# Nanobody variants against a periplasmic divalent cation tolerance protein

The target was the periplasmic divalent cation tolerance protein from Pseudomonadota.

Target sequence: MSELPQSLVLCTCPDQETARKLADQLVAERLAACVNIVPGLESVYEWQGKVERDAEVLLIIKTREDHYARVEKTIQQHHPYELPEILRVSLDGGLQDYLQWIDNALE

Starting nanobody, numbered sequentially: QLQLVESGGGLVQAGGSMRLSCAASGSIFGKYMGWHRQAPGKQRELVAAIRNEFIKYDDSVKGRFTISRDNTKNTVYLQMNSLKVEDTAVYYCARLPSFRTFGDEYWGQGTQVTVSS

This is the structural model for those sequences.
């Protein structure tokens, strides 16, 4: 299965305000064609010996593989967490016209 | 292993100014770096912290102290203006893991700041 030049990046934010700021910046800098801001996320994890639960917001960032390094750096620079969740997901298919739209938005 | 070396402390009259420096042996980009202080008989307390555009100050120093960094020199600064006798303390540069971050704590040796009336 071949991987496409377009990709998704998943990133979580502590609140809606942070999510909107990052999404706006990524689109304005032409590092993302589109960012979905998905509320209603509950994160469960261990921190300092205790299981923690936090409400967070998910970003689904539509971008390209060759933009990933800049996406990552921009998120790191403007995210309030020192260690933000940033995960790249390779695509092995998609609607061709939508994939082309991603390319055009990132020219 | 990160090493932190403070400089710039000393004796200053109340109302005066002083600038502390903290040289790090490695990159500080993307990491929270901070200044803490400990007065005799008191607990060590956070004074200011910085990571990129994110800056926090203890309420007791807002408007008087400014934290800044120079990533090319891996150095963090604390500009202290309008100093009060209550600011007398040993000031420590620190690298403490933040929320959800794993890693070791690193502290400098401390530099004494003494504010005389």
């Amino acid at each position: 299965m071949s991987e496409l030049p377009q990709s998704l990046v998943l990133c979580t934010c502590p609140d809606q305000e942070t999510a909107r700021k990052l999404a706006d910046q990524l689109v304005a800098e032409r590092l993302a064609a589109c960012v979905n801001i998905v509320p209603g996320l509950e994160s469960v994890y261990e921190w300092q010996g205790k299981v923690e639960r936090d409400a967070e917001v998910l970003l689904i960032i539509k971008t390209r593989e060759d933009h990933y390094a800049r996406v990552e750096k921009t998120i790191q620079q403007h995210h309030p967490y020192e260690l933000p969740e940033i995960l790249r997901v390779s695509l092995d298919g998609g609607l061709q016209d939508y994939l082309q739209w991603i390319d055009n938005a990132l020219e | 292993q990160l090493q932190l070396v403070e400089s710039g402390g000393g004796l200053v009259q109340a109302g005066g100014s002083m600038r502390l420096s903290c040289a790090a042996s490695g990159s500080i980009f993307g990491k929270y770096m901070g200044w803490h202080r400990q007065a005799p008989g008191k607990q060590r307390e956070l004074v200011a912290a910085i990571r990129n555009e994110f800056i926090k100050y203890d309420d007791s120093v807002k408007g008087r102290f400014t934290i800044s960094r120079d990533n090319t020199k891996n150095t963090v600064y604390l500009q202290m203006n309008s100093l009060k006798v209550e600011d007398t303390a040993v000031y420590y540069c620190a690298r403490l893991p933040s929320f959800r971050t794993f890693g070791d704590e690193y502290w400098g040796q401390g530099t004494q700041v003494t504010v005389s009336s």

All structures and binding outcomes were computed from modelled interfaces rather than measured.

## 1. Y32->H + N52->Y

Binder Y32, in CDR1, hydrogen-bonded to target E82 and the P80 backbone, while N52, in CDR2, grazed target Q76 and Q77. The prediction marked this candidate as probably a worse binder than the start. No reliable pose emerged, leaving the cause open.

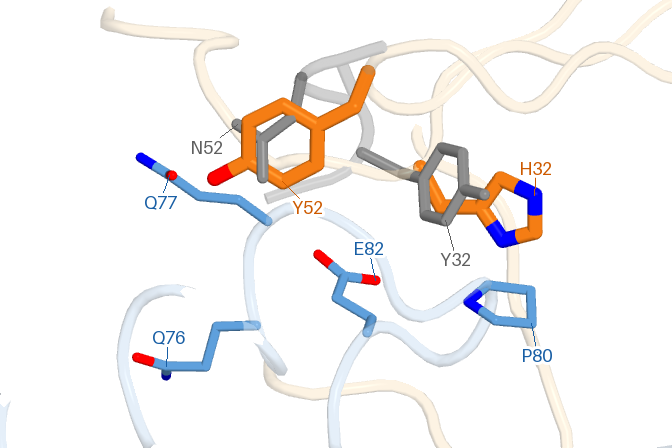
Y32->H + N52->Y, with old side chains gray, new ones orange, and target Q76, Q77, P80 and E82 blue. The close-ups each come from a single predicted structure, whose polar contacts are dashed; the text counts only contacts that most of the models share.

## 2. F99->R

Binder F99, in CDR3, lay against target Y45 and Y81. In the F99->R variant, predicted binding was stronger, and the change was kept. Arginine retained both ring contacts, hydrogen-bonded to Y45 and formed salt bridges with target D54 and E56. Its long, cationic side chain probably suited this aromatic and acidic patch, although binder S98 lost a hydrogen bond and R100 a salt bridge.

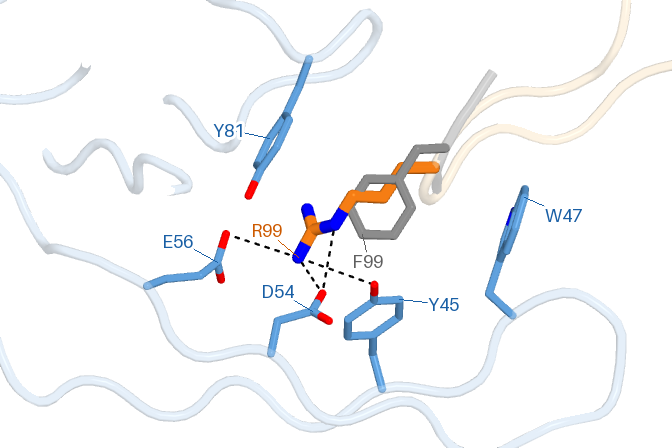
F99->R among target Y45, D54, E56 and Y81.

## 3. G30->Y + R51->N

Binder G30, in CDR1, skirted target E82, while R51, in CDR2, hydrogen-bonded to the target backbone at Q76, H79 and Y81. With these changes, predicted binding fell sharply. The pose was uncertain, but asparagine was probably too short to span arginine's partners; the tyrosine may also have contributed.

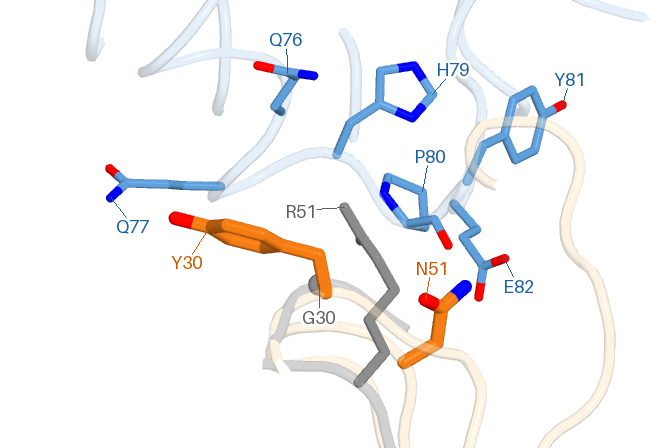
R51->N + G30->Y, laid onto the earlier pose, near target Q76, H79, Y81 and E82.

## 4. F54->W + S98->L + T101->S

Binder F54, in CDR2, rested on target H78, H79 and P80. In CDR3, S98 lightly touched target W47 and E82, and T101 engaged both. The changes weakened predicted binding. Tryptophan preserved the packing, but leucine only brushed W47 and serine lacked threonine's backbone hydrogen bond to it. Binder R99 also shifted, losing its salt bridge to target E56, a possible cause.

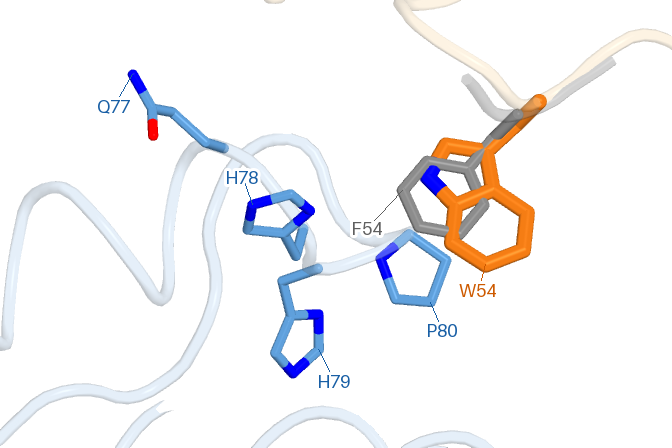
F54->W beside target H78, H79 and P80.

## 5. E53->N + F54->S + R95->G

Binder E53 hydrogen-bonded to target H78, F54 covered H78 through P80, and R95, in CDR3, paired with target E82. This candidate was modelled as probably a far worse binder. It had no dependable pose, plausibly because an aromatic surface and a salt bridge disappeared together.

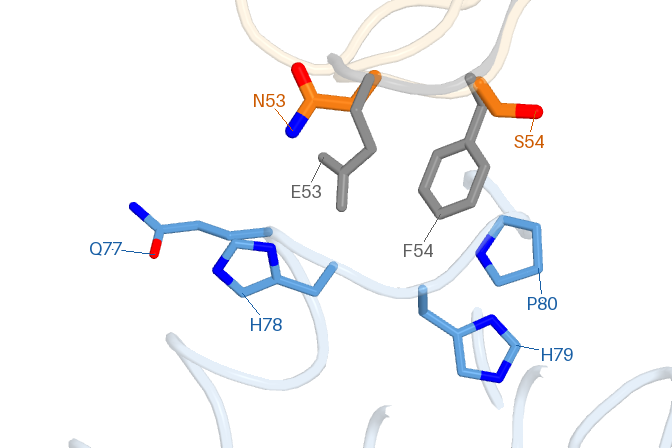
F54->S + E53->N, laid onto the earlier pose, near target Q77 through P80.

## 6. Y32->L + T101->S

Binder Y32 hydrogen-bonded to target P80 and E82, while T101 met target W47 and E82. In this variant, computed binding was stronger than in the best design so far, and both changes were kept. Serine preserved threonine's contacts, and leucine scarcely reached the target. Binder R51 settled against target P80 and Y81, perhaps using room the tyrosine had vacated, though the contacts did not clearly explain the gain.

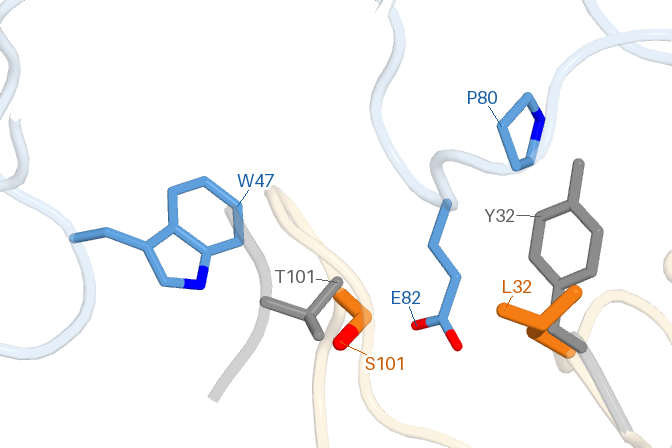
T101->S + Y32->L near target W47, P80 and E82, with the old binder laid onto the new pose.

## 7. R51->S + R100->V

Binder R51 held the target backbone at Q76, H79 and Y81. Binder R100 lay across target Y45, W47, Y81 and L83 and paired with E56. When both were replaced, predicted binding dropped steeply. No trustworthy pose remained. As in candidate 3, shortening R51 may have removed an anchor, though neither candidate isolated it.

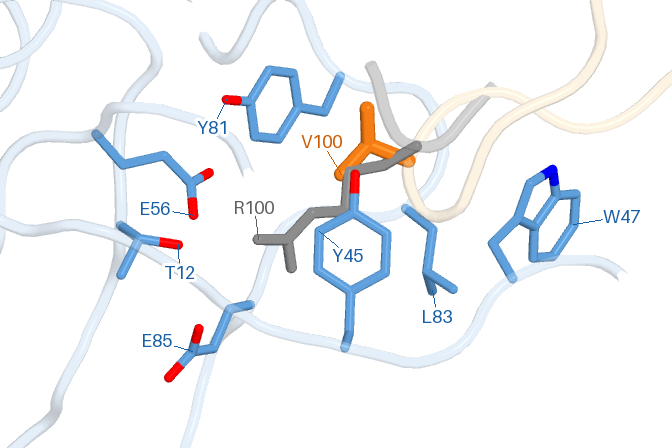
R100->V among target Y45, W47, E56, Y81 and L83.

## 8. G30->Y

Binder G30 made only glancing contact with target E82. This change alone greatly weakened predicted binding. Tyrosine merely brushed target Q76 and E82, and binder R100 lost its backbone hydrogen bond with E82. Glycine's small size or flexibility may have helped the loops sit properly.

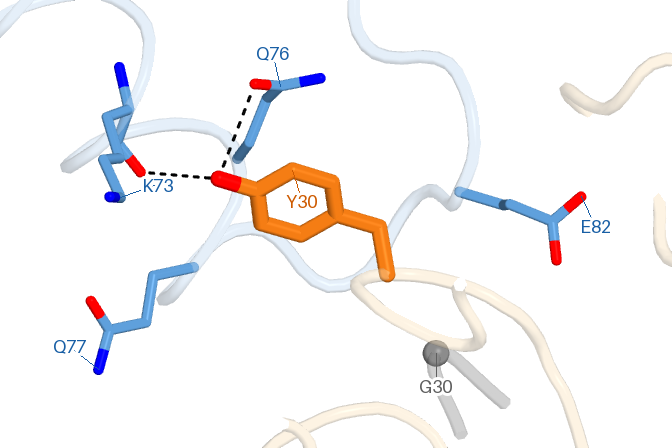
G30->Y near target K73, Q76, Q77 and E82.

## 9. K31->E + F54->T

Binder K31, in CDR1, grazed target E82, while F54 covered target H78 through P80. The prediction indicated a probably much poorer binder. The pose was unresolved; charge repulsion near E82 and loss of the aromatic ring were both plausible causes.

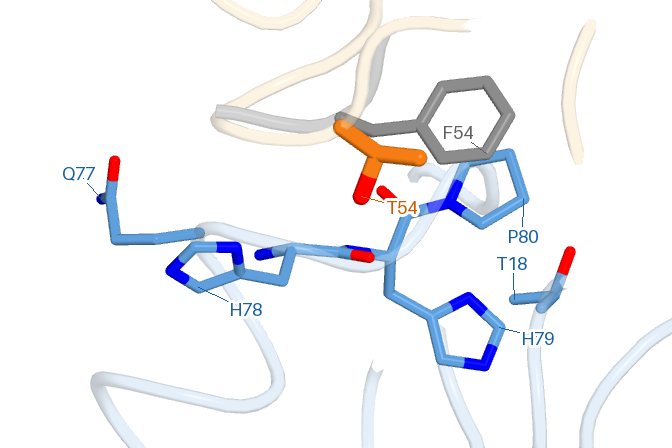
F54->T, laid onto the earlier pose, near target T18 and Q77 through P80.

## 10. S98->D

Binder S98 just reached target P80. In the S98->D variant, modelled binding was weaker than in the best design so far. Aspartate leaned on target Y81, while binder R100 lost that ring and its backbone bond with target E82. A negative charge beside E82 may have unsettled the loop.

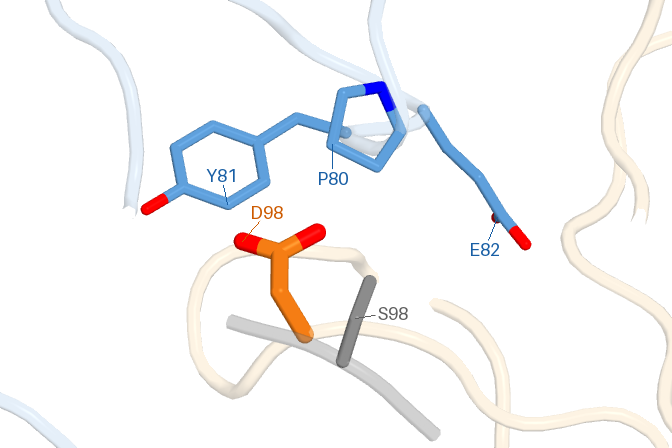
S98->D beside target P80, Y81 and E82.

## 11. K56->E + R99->K

Binder K56, in CDR2, skirted target D15 and E17. Binder R99 contacted target P14, A55 and Y81 and formed a salt bridge with D54. With these changes, predicted binding went far down. Glutamate found no stable partner, and lysine kept only packing against D54. Lysine probably could not reproduce arginine's flat, hydrogen-bonding head, and the acidic target surface may have repelled the glutamate.

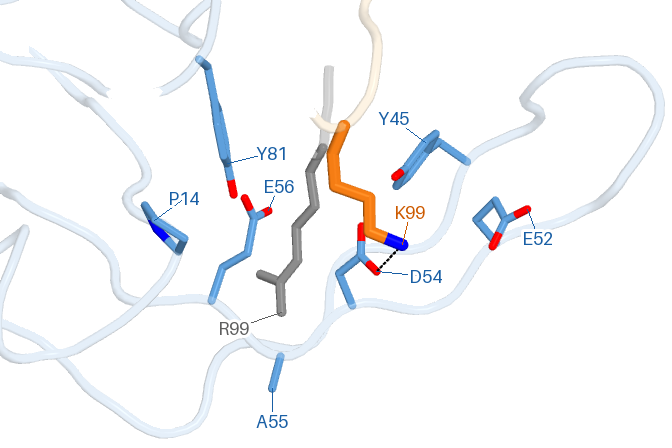
R99->K among target P14, D54, A55 and Y81.

## 12. E53->L + F54->W + R100->G

Binder E53 and F54 ran along target Q77 through P80, while R100 contacted target Y45, W47, E56 and Y81 through L83. Together the changes strengthened predicted binding, and all were kept. Leucine and tryptophan preserved the packing and the backbone bonds with Q77, and tryptophan added a hydrogen bond to target T18.

Glycine gave up nearly all of its predecessor's contacts, but binder R99 now made the backbone bonds with target E82 and L83. Either this handover or the larger ring could have helped; no single change could be credited.

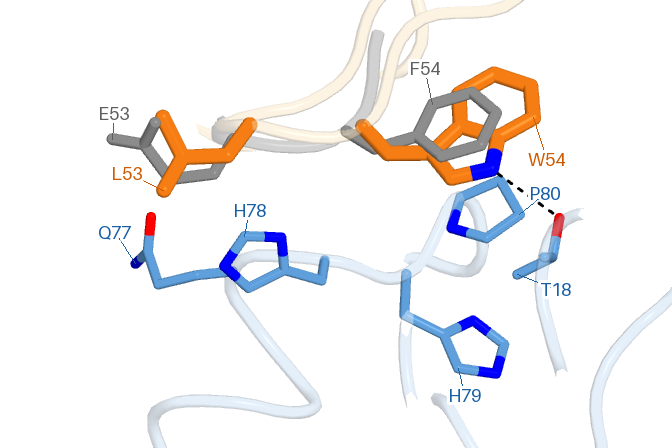
F54->W + E53->L against target T18 and Q77 through P80.

## 13. S101->T + F102->E

In CDR3, binder S101 grazed target E82, and F102 brushed target W47 and Q48. The pair was computed to be probably neutral and was not kept. Threonine gained a backbone hydrogen bond to W47 and glutamate stayed peripheral, while binder R99 lost hydrogen bonds to target Y45, E82 and L83. Gains and losses may have balanced.

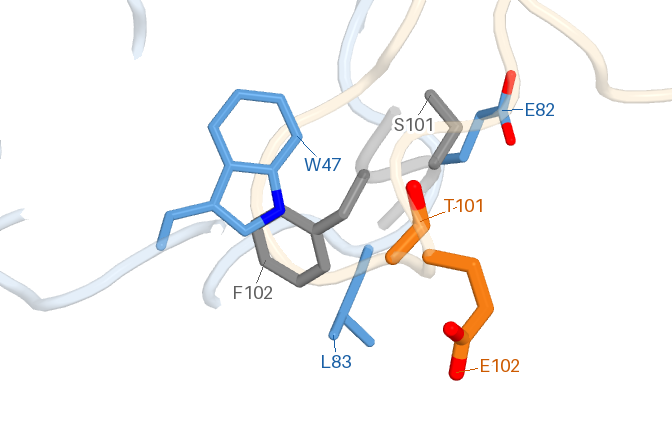
S101->T + F102->E near target W47, E82 and L83.

## 14. S98->V + R99->W + F102->Y

Binder S98 hydrogen-bonded to the target E82 backbone, R99 bridged target D54 and E56, and F102 skimmed target W47 and Q48. In this variant, predicted binding was far weaker. Tryptophan lay against target Y45, W47, Y81 and L83 but formed no salt bridges, valine lost serine's hydrogen bond, and tyrosine had no lasting contact. Extra packing apparently could not replace the polar interactions.

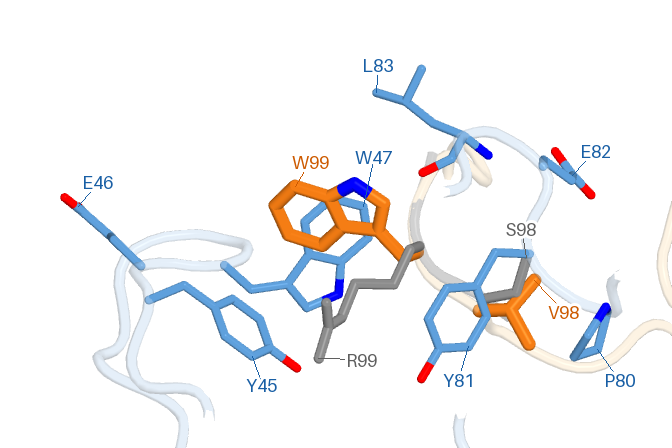
R99->W + S98->V among target Y45, W47 and Y81 through L83.

## 15. L53->P + S98->G

Binder L53 paired its backbone with target Q77, and S98 bonded to target E82. With both changed, computed binding fell sharply. The nanobody took a different pose, with proline against target P14. Proline lacks an amide hydrogen and restricts the backbone, so it may have disrupted the pairing, while glycine removed a hydroxyl.

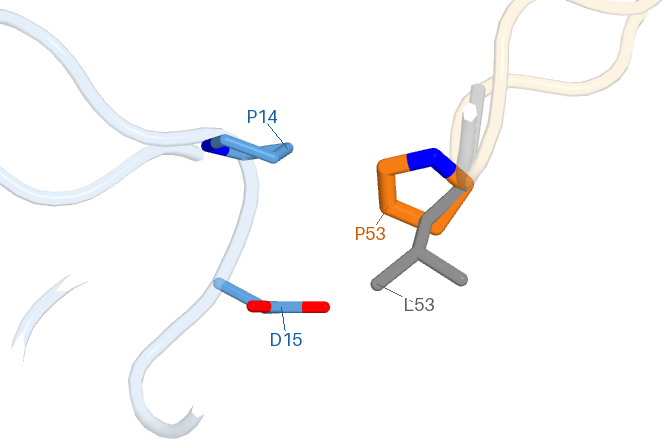
L53->P near target P14 and D15, with the old binder laid onto the new pose.

## 16. S98->D

Binder S98, unlike in the parent of candidate 10, hydrogen-bonded to the target E82 backbone. The change again weakened predicted binding. Aspartate contacted target Y81 and bonded to the E82 and L83 backbones, but binder L32 and R51 lost contacts with E82, and R99 its hydrogen bond to target Y45. Local gains apparently came at the neighbours' expense.

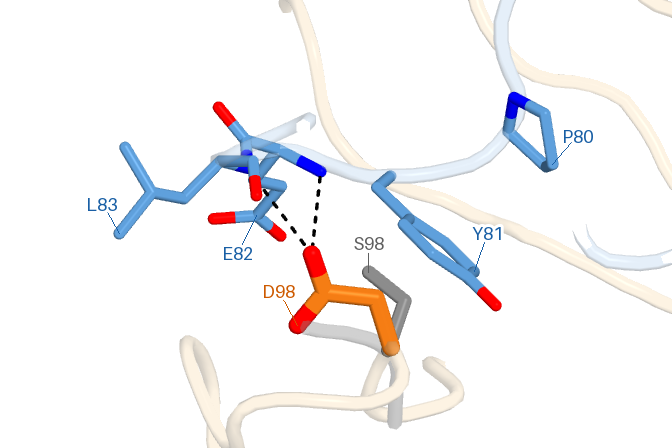
S98->D beside target P80 through L83.

## 17. N52->L + I55->W + R99->V

Binder N52 bonded to the target Q76 backbone, I55 grazed target K21, and R99 occupied the aromatic and acidic patch. The model marked this candidate as probably a far worse binder. The pose shifted, placing leucine on target Y45 and valine against target D15, E56 and V57. Losing polar anchors in both CDR2 and CDR3 may have let the nanobody slide.

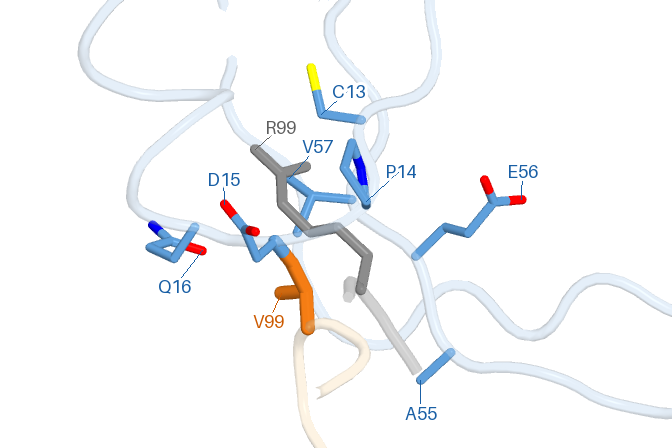
R99->V near target D15, E56 and V57, with the old binder laid onto the new pose.

## 18. G30->R + N52->H + G103->W

Binder G30 skirted target E82, N52 engaged target Q76 and Q77, and G103, in CDR3, brushed target W47 and Q48. In this variant, predicted binding was weaker than in the best design so far. Histidine kept the Q77 packing without the Q76 hydrogen bond, and neither glycine replacement gained a firm contact. Binder R51 lost its bond to the target Y81 backbone. These losses may have outweighed a new salt bridge between binder K56 and target D15.

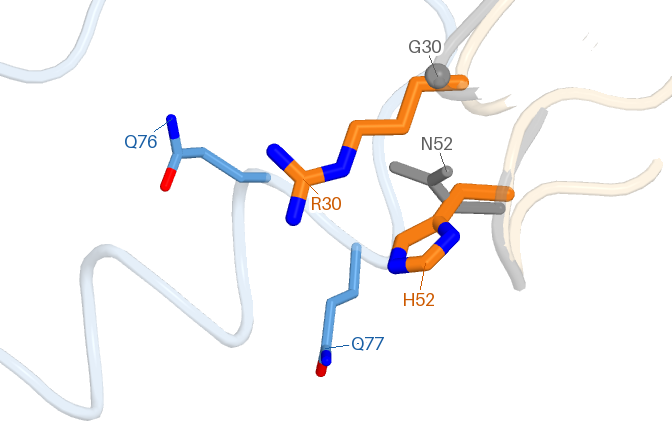
N52->H + G30->R near target Q76 and Q77.

## What the target favored

Candidate 12 was the best overall and was predicted to bind far better than the start, with a confidently modelled interface. It carried Y32->L + E53->L + F54->W + F99->R + R100->G + T101->S.

Final sequence: QLQLVESGGGLVQAGGSMRLSCAASGSIFGKLMGWHRQAPGKQRELVAAIRNLWIKYDDSVKGRFTISRDNTKNTVYLQMNSLKVEDTAVYYCARLPSRGSFGDEYWGQGTQVTVSS

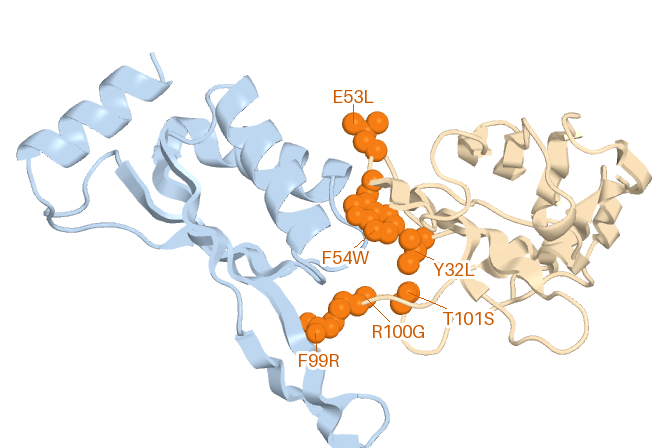
The final complex, with the target pale blue, the binder pale orange, and side chains differing from the start as orange spheres.

In binder CDR2, the predictions favored a long hydrogen-bond donor, R51, for the target backbone at Q76, H79 and Y81, with polar N52 beside it. Binder positions 53 and 54 paired their backbones with target Q77, and an aromatic ring at 54 covered target H78 through P80.

In CDR3, the clearest preference was arginine at 99, which met both the rings of target Y45 and Y81 and the charges of D54 and E56. Target E82 was held by positively charged binder R95, small polar S98 and the L32 backbone. Binder positions 100 to 102 appeared more tolerant.

The predictions argued directly against tyrosine at binder position 30 and aspartate at 98. On the less certain evidence of combined changes, they also disfavored shortening R51, proline at 53, small side chains at 54, and replacing R99, even with lysine.